Target, a rhodanese-like domain-containing protein from Elioraea tepida: MVGETPPSVPFATVIGADEVAKLQSDPRRPVFIDVASGDRRTTVPGATWLPGAGICDRDSPRMQARFEERVAALTENDKSRPVVVFCPNRNCWLSYNGAIRLAQAGYTDVRWFRDGTDGWRSSGRPLVRVEPGWTTVQASR

Starting antibody Fv: VH: EVHLLESGGNLVQPGGSLRLSCAASGFTLSNYFMSWVRQAPGKGLEWVSGVRLSGDLKDYADAVKGRFTITRDNSKNTLYLQMNSLRAEDTAIYYCAKVGKGRYGFSLDSWGQGTLVTVSS VL: DIQMTQSPSSLSASVGDRVTITCQASQDIYRNLAWYQQKPGKAPELRIYDATSLQTGVPSRFSGSGSGTDFTFTISSLQPEDIATYYCQQLANYLLTFGPGTKVDIK

Folding the sequences together gives this model.
Amino acid sequence: MVGETPPSVPFATVIGADEVAKLQSDPRRPVFIDVASGDRRTTVPGATWLPGAGICDRDSPRMQARFEERVAALTENDKSRPVVVFCPNRNCWLSYNGAIRLAQAGYTDVRWFRDGTDGWRSSGRPLVRVEPGWTTVQASR
Amino acid sequence: EVHLLESGGNLVQPGGSLRLSCAASGFTLSNYFMSWVRQAPGKGLEWVSGVRLSGDLKDYADAVKGRFTITRDNSKNTLYLQMNSLRAEDTAIYYCAKVGKGRYGFSLDSWGQGTLVTVSS
Amino acid sequence: DIQMTQSPSSLSASVGDRVTITCQASQDIYRNLAWYQQKPGKAPELRIYDATSLQTGVPSRFSGSGSGTDFTFTISSLQPEDIATYYCQQLANYLLTFGPGTKVDIK
């Protein structure tokens, strides 16, 4: 977790703020997941905030299982639905890790919003307050 | 134990077609990304095609797009490569490989022994 | 597309020598790189994954290093059974590109 994230990610598609905005009205009902850490968050309208989803050991079966369970609920067990994952910006490795976890779980259309909520705001789009979509104490440890 | 066994390699004329098979044992094929990799005589490895976990998302090298189709049959635990409009430059040993999972990515962690395709006029 | 290069294209070394092979990606691939060994007449075998991690059962004389665009594969003490061609491969996108290979021989 050092420096700027790579410009690509295995088995996921890198997207920008314009494509995220187009996806918000996509009839496939994409799922938007903010994996930033913290106790307060403003995020992309319609996103679910799962703080700590990308923090744990990358090969941790416990974190993988918890993330898969929550995403399965959000997607209604449809692994073909687009899933967009992001955090604050290009230096945030949490969303890079999140994208890999989703690909490992079998999601067939994983979109990594690399520029994150900072990129969203810079594109002139509003952020909204969001409450955590799970209990971070259990997810982190 | 993980095993991959390719078959279906043969001598074909340019413009012909051939279907390669890769029988998998020791794992459930649909739980892994799968790839075909080829190697022309005396040359290096060239990735050809891959199929993703669930669904029919498929990827192809530019050299084979529109001519080759990767498929899998989960009931037979078998991967296929349908090769159409074959050209001399498609002459190679074709390997089937399983994409294994690592900390931040993937690798081709199991390979078959390969099947030889010769395209000769 | 991500292009991969390797250097040298071939080398000869004595038993016990340290052998170093380099691989370069055309863009930052972080650690999404694997190294394969292909002995004459055989299928390739994975040696290193995630740029630095040794595959199970691979002798400890093999190692990998690097991140980003520049990667190194090292055999600390070359053995006769290490005669092979070595390939790097990027797995940072869907297209899984190989490097051109490095042939390693014994003097």
């Amino acid at each position: 977790m050092v420096g700027e994230t790579p410009p690509s990610v295995p088995f996921a598609t890198v997207i920008g703020a314009d494509e995220v905005a187009k996806l918000q009205s996509d009839p496939r009902r994409p799922v938007f997941i903010d994996v930033a850490s913290g106790d307060r968050r403003t995020t992309v309208p319609g996103a679910t905030w799962l703080p700590g989803a990308g923090i744990c050991d990358r090969d941790s079966p416990r974190m993988q299982a918890r993330f898969e369970e929550r995403v399965a609920a959000l997607t209604e067990n449809d692994k073909s639905r687009p899933v967009v994952v992001f955090c604050p910006n290009r230096n945030c490795w949490l969303s890079y890790n999140g994208a890999i976890r989703l690909a490992q779980a079998g999601y067939t259309d994983v979109r990594w919003f690399r520029d994150g909520t900072d990129g969203w705001r810079s594109s002139g789009r509003p952020l909204v307050r969001v409450e955590p979509g799970w209990t971070t104490v259990q997810a982190s440890r | 134990e993980v095993h991959l066994l390719e078959s279906g390699g043969n001598l074909v004329q340019p413009g012909g077609s051939l279907r390669l098979s890769c029988a998998a044992s020791g794992f459930t094929l649909s739980n892994y990304f799968m790839s075909w990799v080829r190697q022309a005589p005396g040359k290096g490895l060239e990735w050809v095609s891959g199929v993703r976990l669930s669904g029919d998302l498929k990827d192809y090298a530019d050299a084979v797009k529109g001519r080759f189709t990767i498929t899998r049959d989960n009931s037979k635990n078998t991967l296929y490569l349908q090769m159409n409009s074959l050209r001399a430059e498609d002459t190679a040993i074709y390997y089937c490989a399983k994409v294994g999972k690592g900390r931040y990515g993937f690798s081709l962690d199991s390979w078959g022994q390969g099947t030889l395709v010769t395209v000769s006029s | 597309d991500i292009q991969m290069t390797q250097s040298p294209s071939s080398l000869s070394a004595s038993v016990g020598d340290r052998v170093t092979i380099t691989c370069q990606a055309s863009q930052d691939i972080y650690r999404n790189l694997a190294w394969y060994q292909q002995k004459p007449g055989k299928a390739p075998e994975l040696r290193i994954y995630d740029a630095t991690s040794l595959q199970t059962g691979v002798p400890s004389r093999f190692s990998g290093s690097g991140s980003g665009t520049d990667f190194t594969f090292t055999i600390s003490s070359l053995q006769p059974e290490d005669i092979a061609t070595y390939y790097c491969q990027q797995l940072a996108n869907y297209l899984l590109t190989f490097g051109p290979g490095t042939k390693v021989d014994i003097k």

Binder residues are labelled HC (heavy chain) or LC (light chain), and unlabelled residues belong to the target. Numbering is sequential along each chain.

The site centres on the target's N-terminal loop from P6 to A12, with helical residues W93, Y96 and Q104 and the loops around R58 and G106. Initially, HC F33, HC V99, HC F106 and LC Y94 gather around F11, while CDR-L1 meets the nearby prolines. All structures and binding effects here are computational predictions, not measurements. Each mutant is compared with the template, the best design up to that point.

## Mutant 1

With F to N at HC position 106 and Y to V at LC position 94, the predicted interaction suffers. In the template, HC F106 in CDR-H3 rests against P10, F11 and Q104, while LC Y94 in CDR-L3 contacts F11 and A12 and hydrogen bonds to the A12 backbone. The mutant cannot be placed reliably. Removing two rings probably leaves F11 poorly covered, though neither edit can be blamed individually.

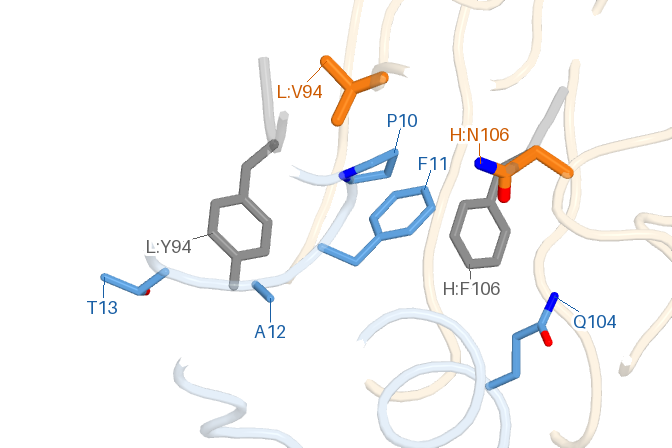
HC F106 to N and LC Y94 to V, with old side chains gray, new ones orange, and target P10, F11, A12 and Q104 blue. In every panel, a dashed line is a polar contact in that particular model; the discussion ignores those that don't recur across predictions.

## Mutant 2

Should Y change to L at LC position 30, recognition is expected to deteriorate sharply. This CDR-L1 tyrosine lies against P6, W93 and Y96. No dependable complex emerges with leucine, which is hydrophobic but may lack the broad, flat face that suits proline and aromatic neighbours.

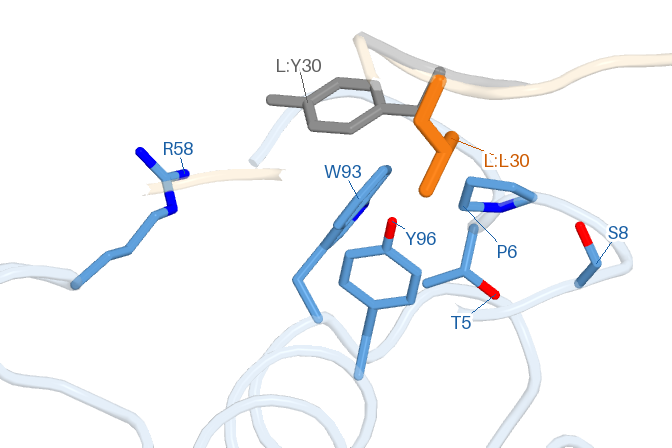
LC Y30 to L, overlaid on the template's pose, near P6, W93 and Y96.

## Mutant 3

In the mutant with L to R at HC position 53, the modelled interaction is weakened. The CDR-H2 leucine sits against G106, whereas arginine's contacts are uncertain. Glycine allows a close approach to the backbone, where a long, charged side chain may fit less well than a compact, nonpolar one.

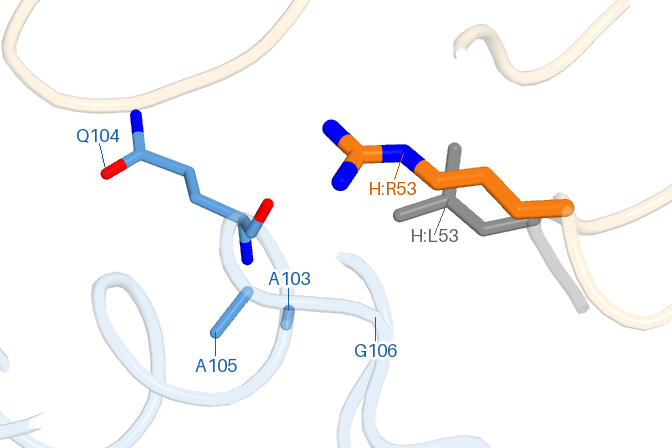
HC L53 to R, overlaid on the template's pose, beside target residues A103 to G106.

## Mutant 4

Changing Y to R at HC position 104 brings a predicted gain in complex formation, and this mutant becomes the template. The CDR-H3 tyrosine leans on R58, but arginine only grazes it, and LC Y30 loses its contact with Y96. These contacts do not explain the gain, particularly as two positive charges now lie close together.

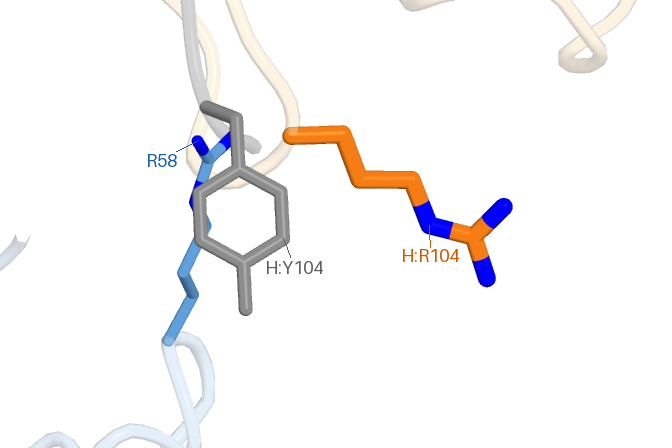
HC Y104 to R beside R58, with the previous binder overlaid on the new pose.

## Mutant 5

With N to H at LC position 32, the computed interaction suffers greatly. The CDR-L1 asparagine touches P10 and hydrogen bonds to Y96. Histidine can also form hydrogen bonds, but it is bulkier, and this mutant yields no trustworthy arrangement from which to read a cause. The template keeps asparagine.

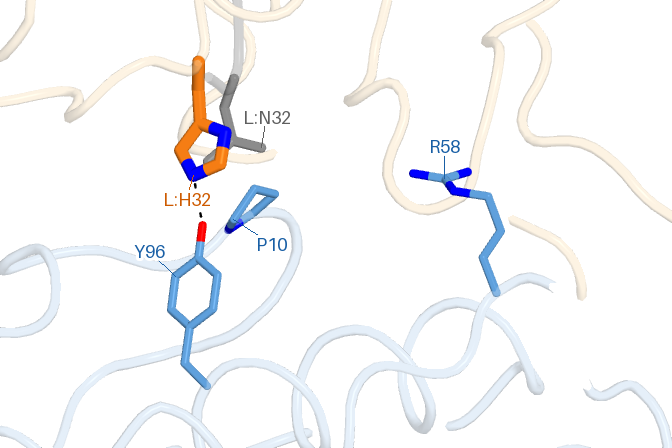
LC N32 to H, with P10, R58 and Y96.

## Mutant 6

If F to H at HC position 33 is combined with L to M at LC position 96, recognition is predicted to deteriorate markedly. Both original residues, in CDR-H1 and CDR-L3 respectively, contact F11 in the template, and the mutant's binding geometry is unresolved. A more polar ring and a more flexible chain could loosen this hydrophobic enclosure, but their effects cannot be separated.

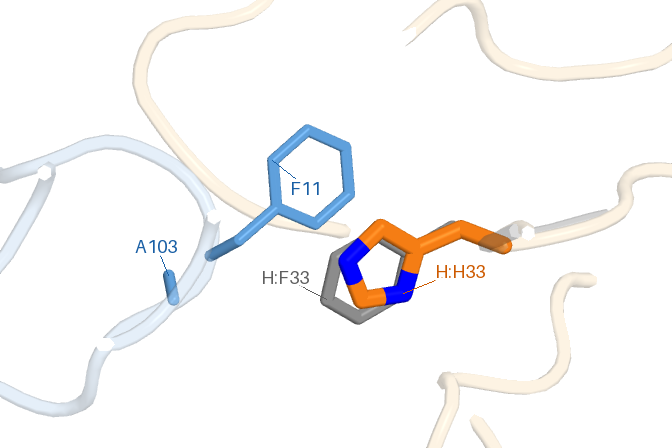
HC F33 to H, overlaid on the template's pose, near F11 and A103.

## Mutant 7

In the mutant with F to A at HC position 33 and F to L at HC position 106, predicted binding is greatly weakened. Both phenylalanines press against F11, and HC F106 also reaches P10 and Q104. The new contacts cannot be assigned. Since both replacements are nonpolar, the combined loss suggests that size or ring shape matters here beyond hydrophobicity.

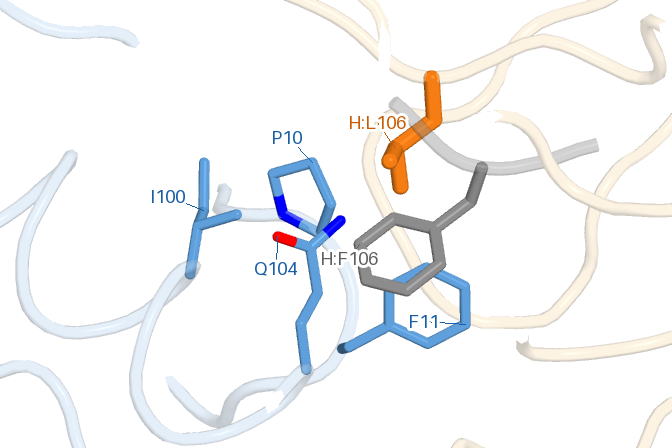
HC F106 to L, with P10, F11, I100 and Q104.

## Mutant 8

Together, F to Y at HC position 33 and Y to F at LC position 94 give a computed gain in binding, and both enter the template. HC Y33 retains the contact with F11. LC F94 still lies against F11 and A12 but gives up the tyrosine's hydrogen bonds to their backbone, and LC Q27 loses contact with P7. Both rings survive, which plausibly preserves the enclosure of F11, although the contacts reveal neither the source of the gain nor which edit supplies it.

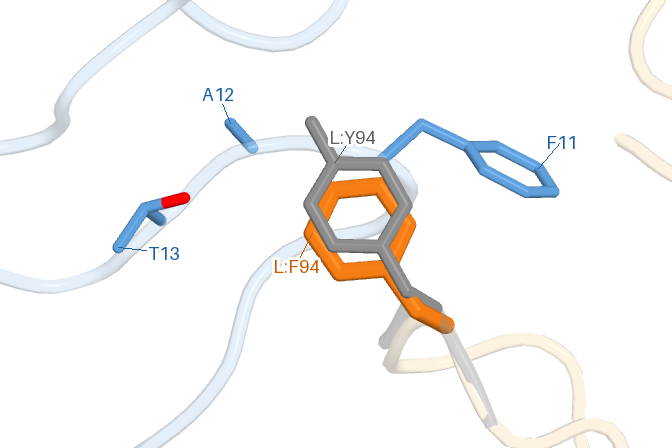
LC Y94 to F, with F11, A12 and T13.

## Mutant 9

With N to M at LC position 93, the modelled interaction suffers severely. The asparagine only brushes S8, V9 and F11, and the mutant has no reliable placement. Such light contacts hardly account for the loss. A small polar residue may instead help shape CDR-L3, or the longer methionine may crowd the target loop.

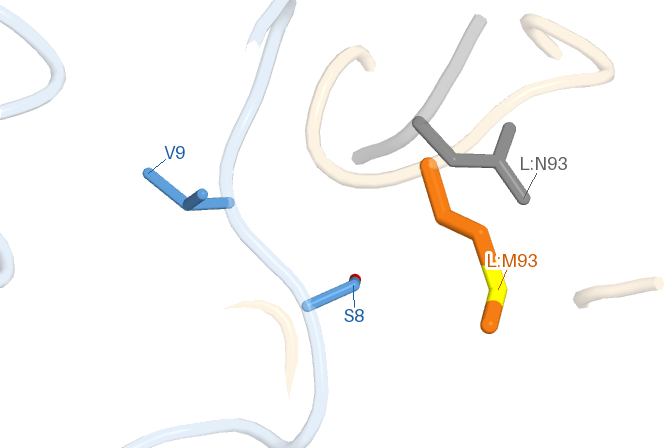
LC N93 to M, beside S8 and V9.

## Mutant 10

Should Y to L at HC position 33 accompany A to K at LC position 92, recognition is expected to deteriorate steeply. In the template, HC Y33 meets F11, and the LC A92 backbone hydrogen bonds to S8 and to the V9 backbone. The mutant complex is too uncertain to interpret. Leucine removes a ring beside F11, and lysine might obstruct the close backbone pairing, so either edit could be responsible.

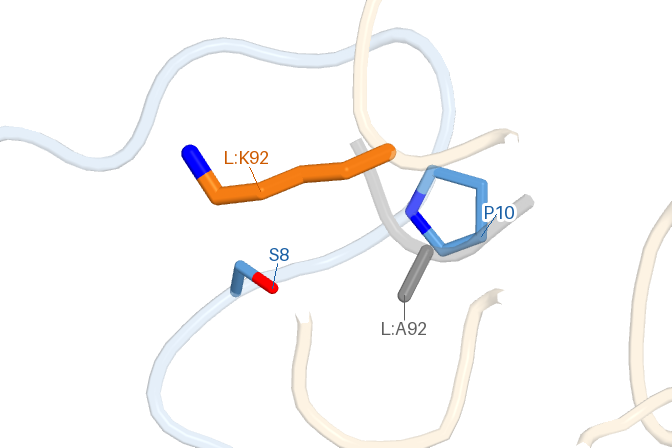
LC A92 to K, beside S8 and P10.

## Mutant 11

When N to H at LC position 32 is made in the current template, the predicted interaction is strengthened, and the edit is carried forward. Like asparagine, histidine contacts P10 and hydrogen bonds to Y96, and its ring may offer the proline a broader surface. This design differs from mutant 5 only by HC Y33 and LC F94, so the edit's effect appears to depend on its background, in a way the contacts leave unexplained.

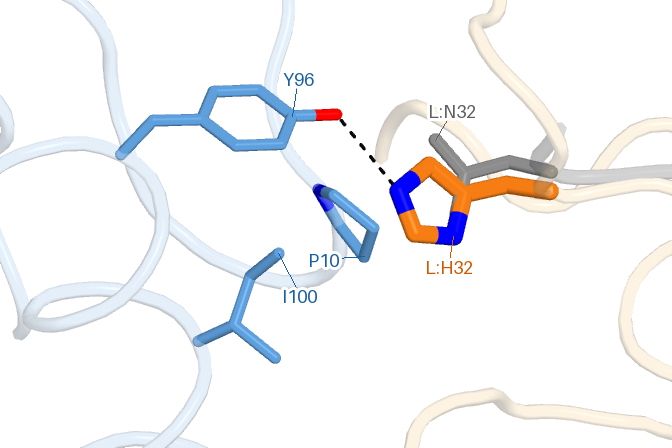
LC N32 to H, with P10, Y96 and I100.

## Mutant 12

Changing Y to F at HC position 33 makes essentially no difference to predicted complex formation, and the template retains tyrosine. Either ring rests on F11, suggesting that the hydroxyl contributes little. This mutant also differs from mutant 5 solely at LC position 94, which points to LC F94 as the change that lets LC H32 be accommodated.

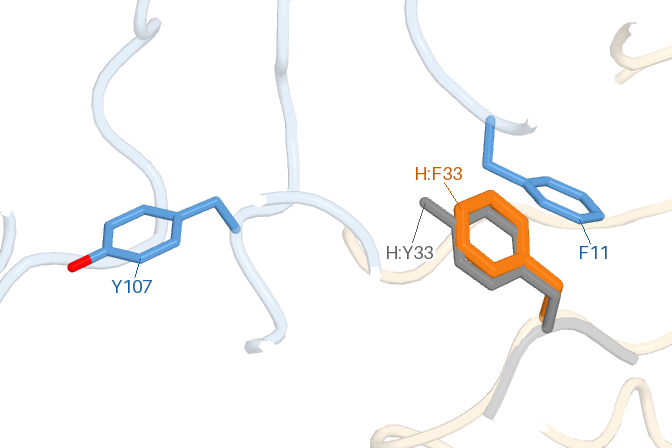
HC Y33 to F, with F11 and Y107.

## Mutant 13

With N to M at LC position 93, now alongside LC H32, the computed interaction again suffers heavily. The asparagine makes only glancing contact with target residues S8 to F11, and methionine once more leaves the complex undefined. A loss in both backgrounds supports, without proving, a structural role for the asparagine.

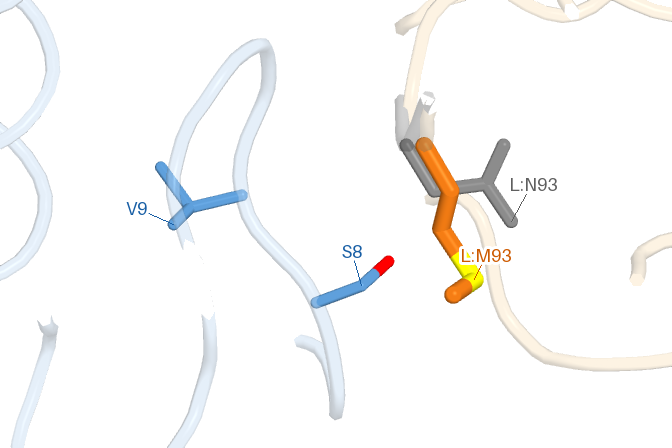
LC N93 to M, shown with S8 and V9.

## Mutant 14

If L becomes V at LC position 91, recognition is predicted to deteriorate substantially. The CDR-L3 leucine scarcely reaches P10, and no credible docking is obtained with valine. Direct contact explains little, but the shorter, beta-branched side chain might alter the packing that supports the loop.

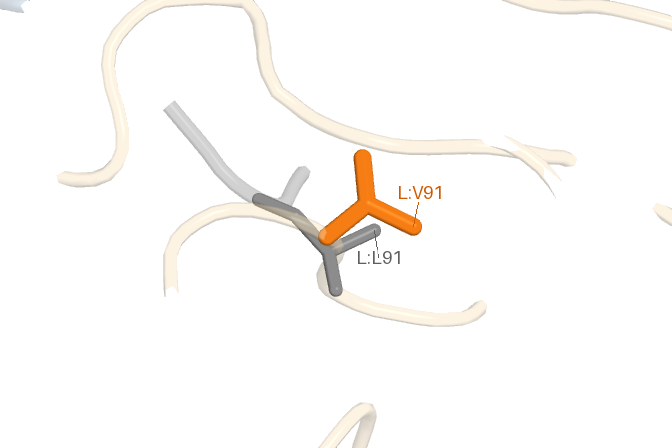
LC L91 to V, with no target residue near enough to be drawn.

## The resulting design

The best design overall is mutant 11, which has a confidently modelled interface and is predicted to bind far better than the start. It carries Y to R at HC position 104, F to Y at HC position 33, Y to F at LC position 94 and N to H at LC position 32.

Final sequence: VH: EVHLLESGGNLVQPGGSLRLSCAASGFTLSNYYMSWVRQAPGKGLEWVSGVRLSGDLKDYADAVKGRFTITRDNSKNTLYLQMNSLRAEDTAIYYCAKVGKGRRGFSLDSWGQGTLVTVSS VL: DIQMTQSPSSLSASVGDRVTITCQASQDIYRHLAWYQQKPGKAPELRIYDATSLQTGVPSRFSGSGSGTDFTFTISSLQPEDIATYYCQQLANFLLTFGPGTKVDIK

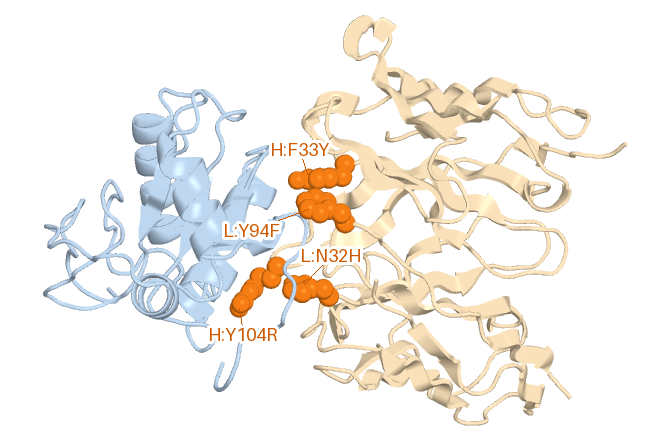
The whole final complex, with the target pale blue, the binder pale orange and side chains that differ from the start as orange spheres.

Against this target, the predictions favor a hydrophobic, largely aromatic enclosure for F11: phenylalanine or tyrosine at HC position 33, with HC F106 and LC F94, supported by HC V99 and LC L96. They also favor aromatic LC Y30 against W93 and, when LC F94 is present, LC H32 contacting P10 and hydrogen bonding to Y96. Leucine is preferred to arginine at HC position 53, whereas arginine is preferred to tyrosine at HC position 104, for unclear reasons.

Along the target's N-terminal loop, the predictions favor keeping LC L91, LC A92 and LC N93, the stretch that pairs with S8 and V9. They disfavor stripping rings from around F11, and they caution against assuming that a residue is free to change because it makes little contact.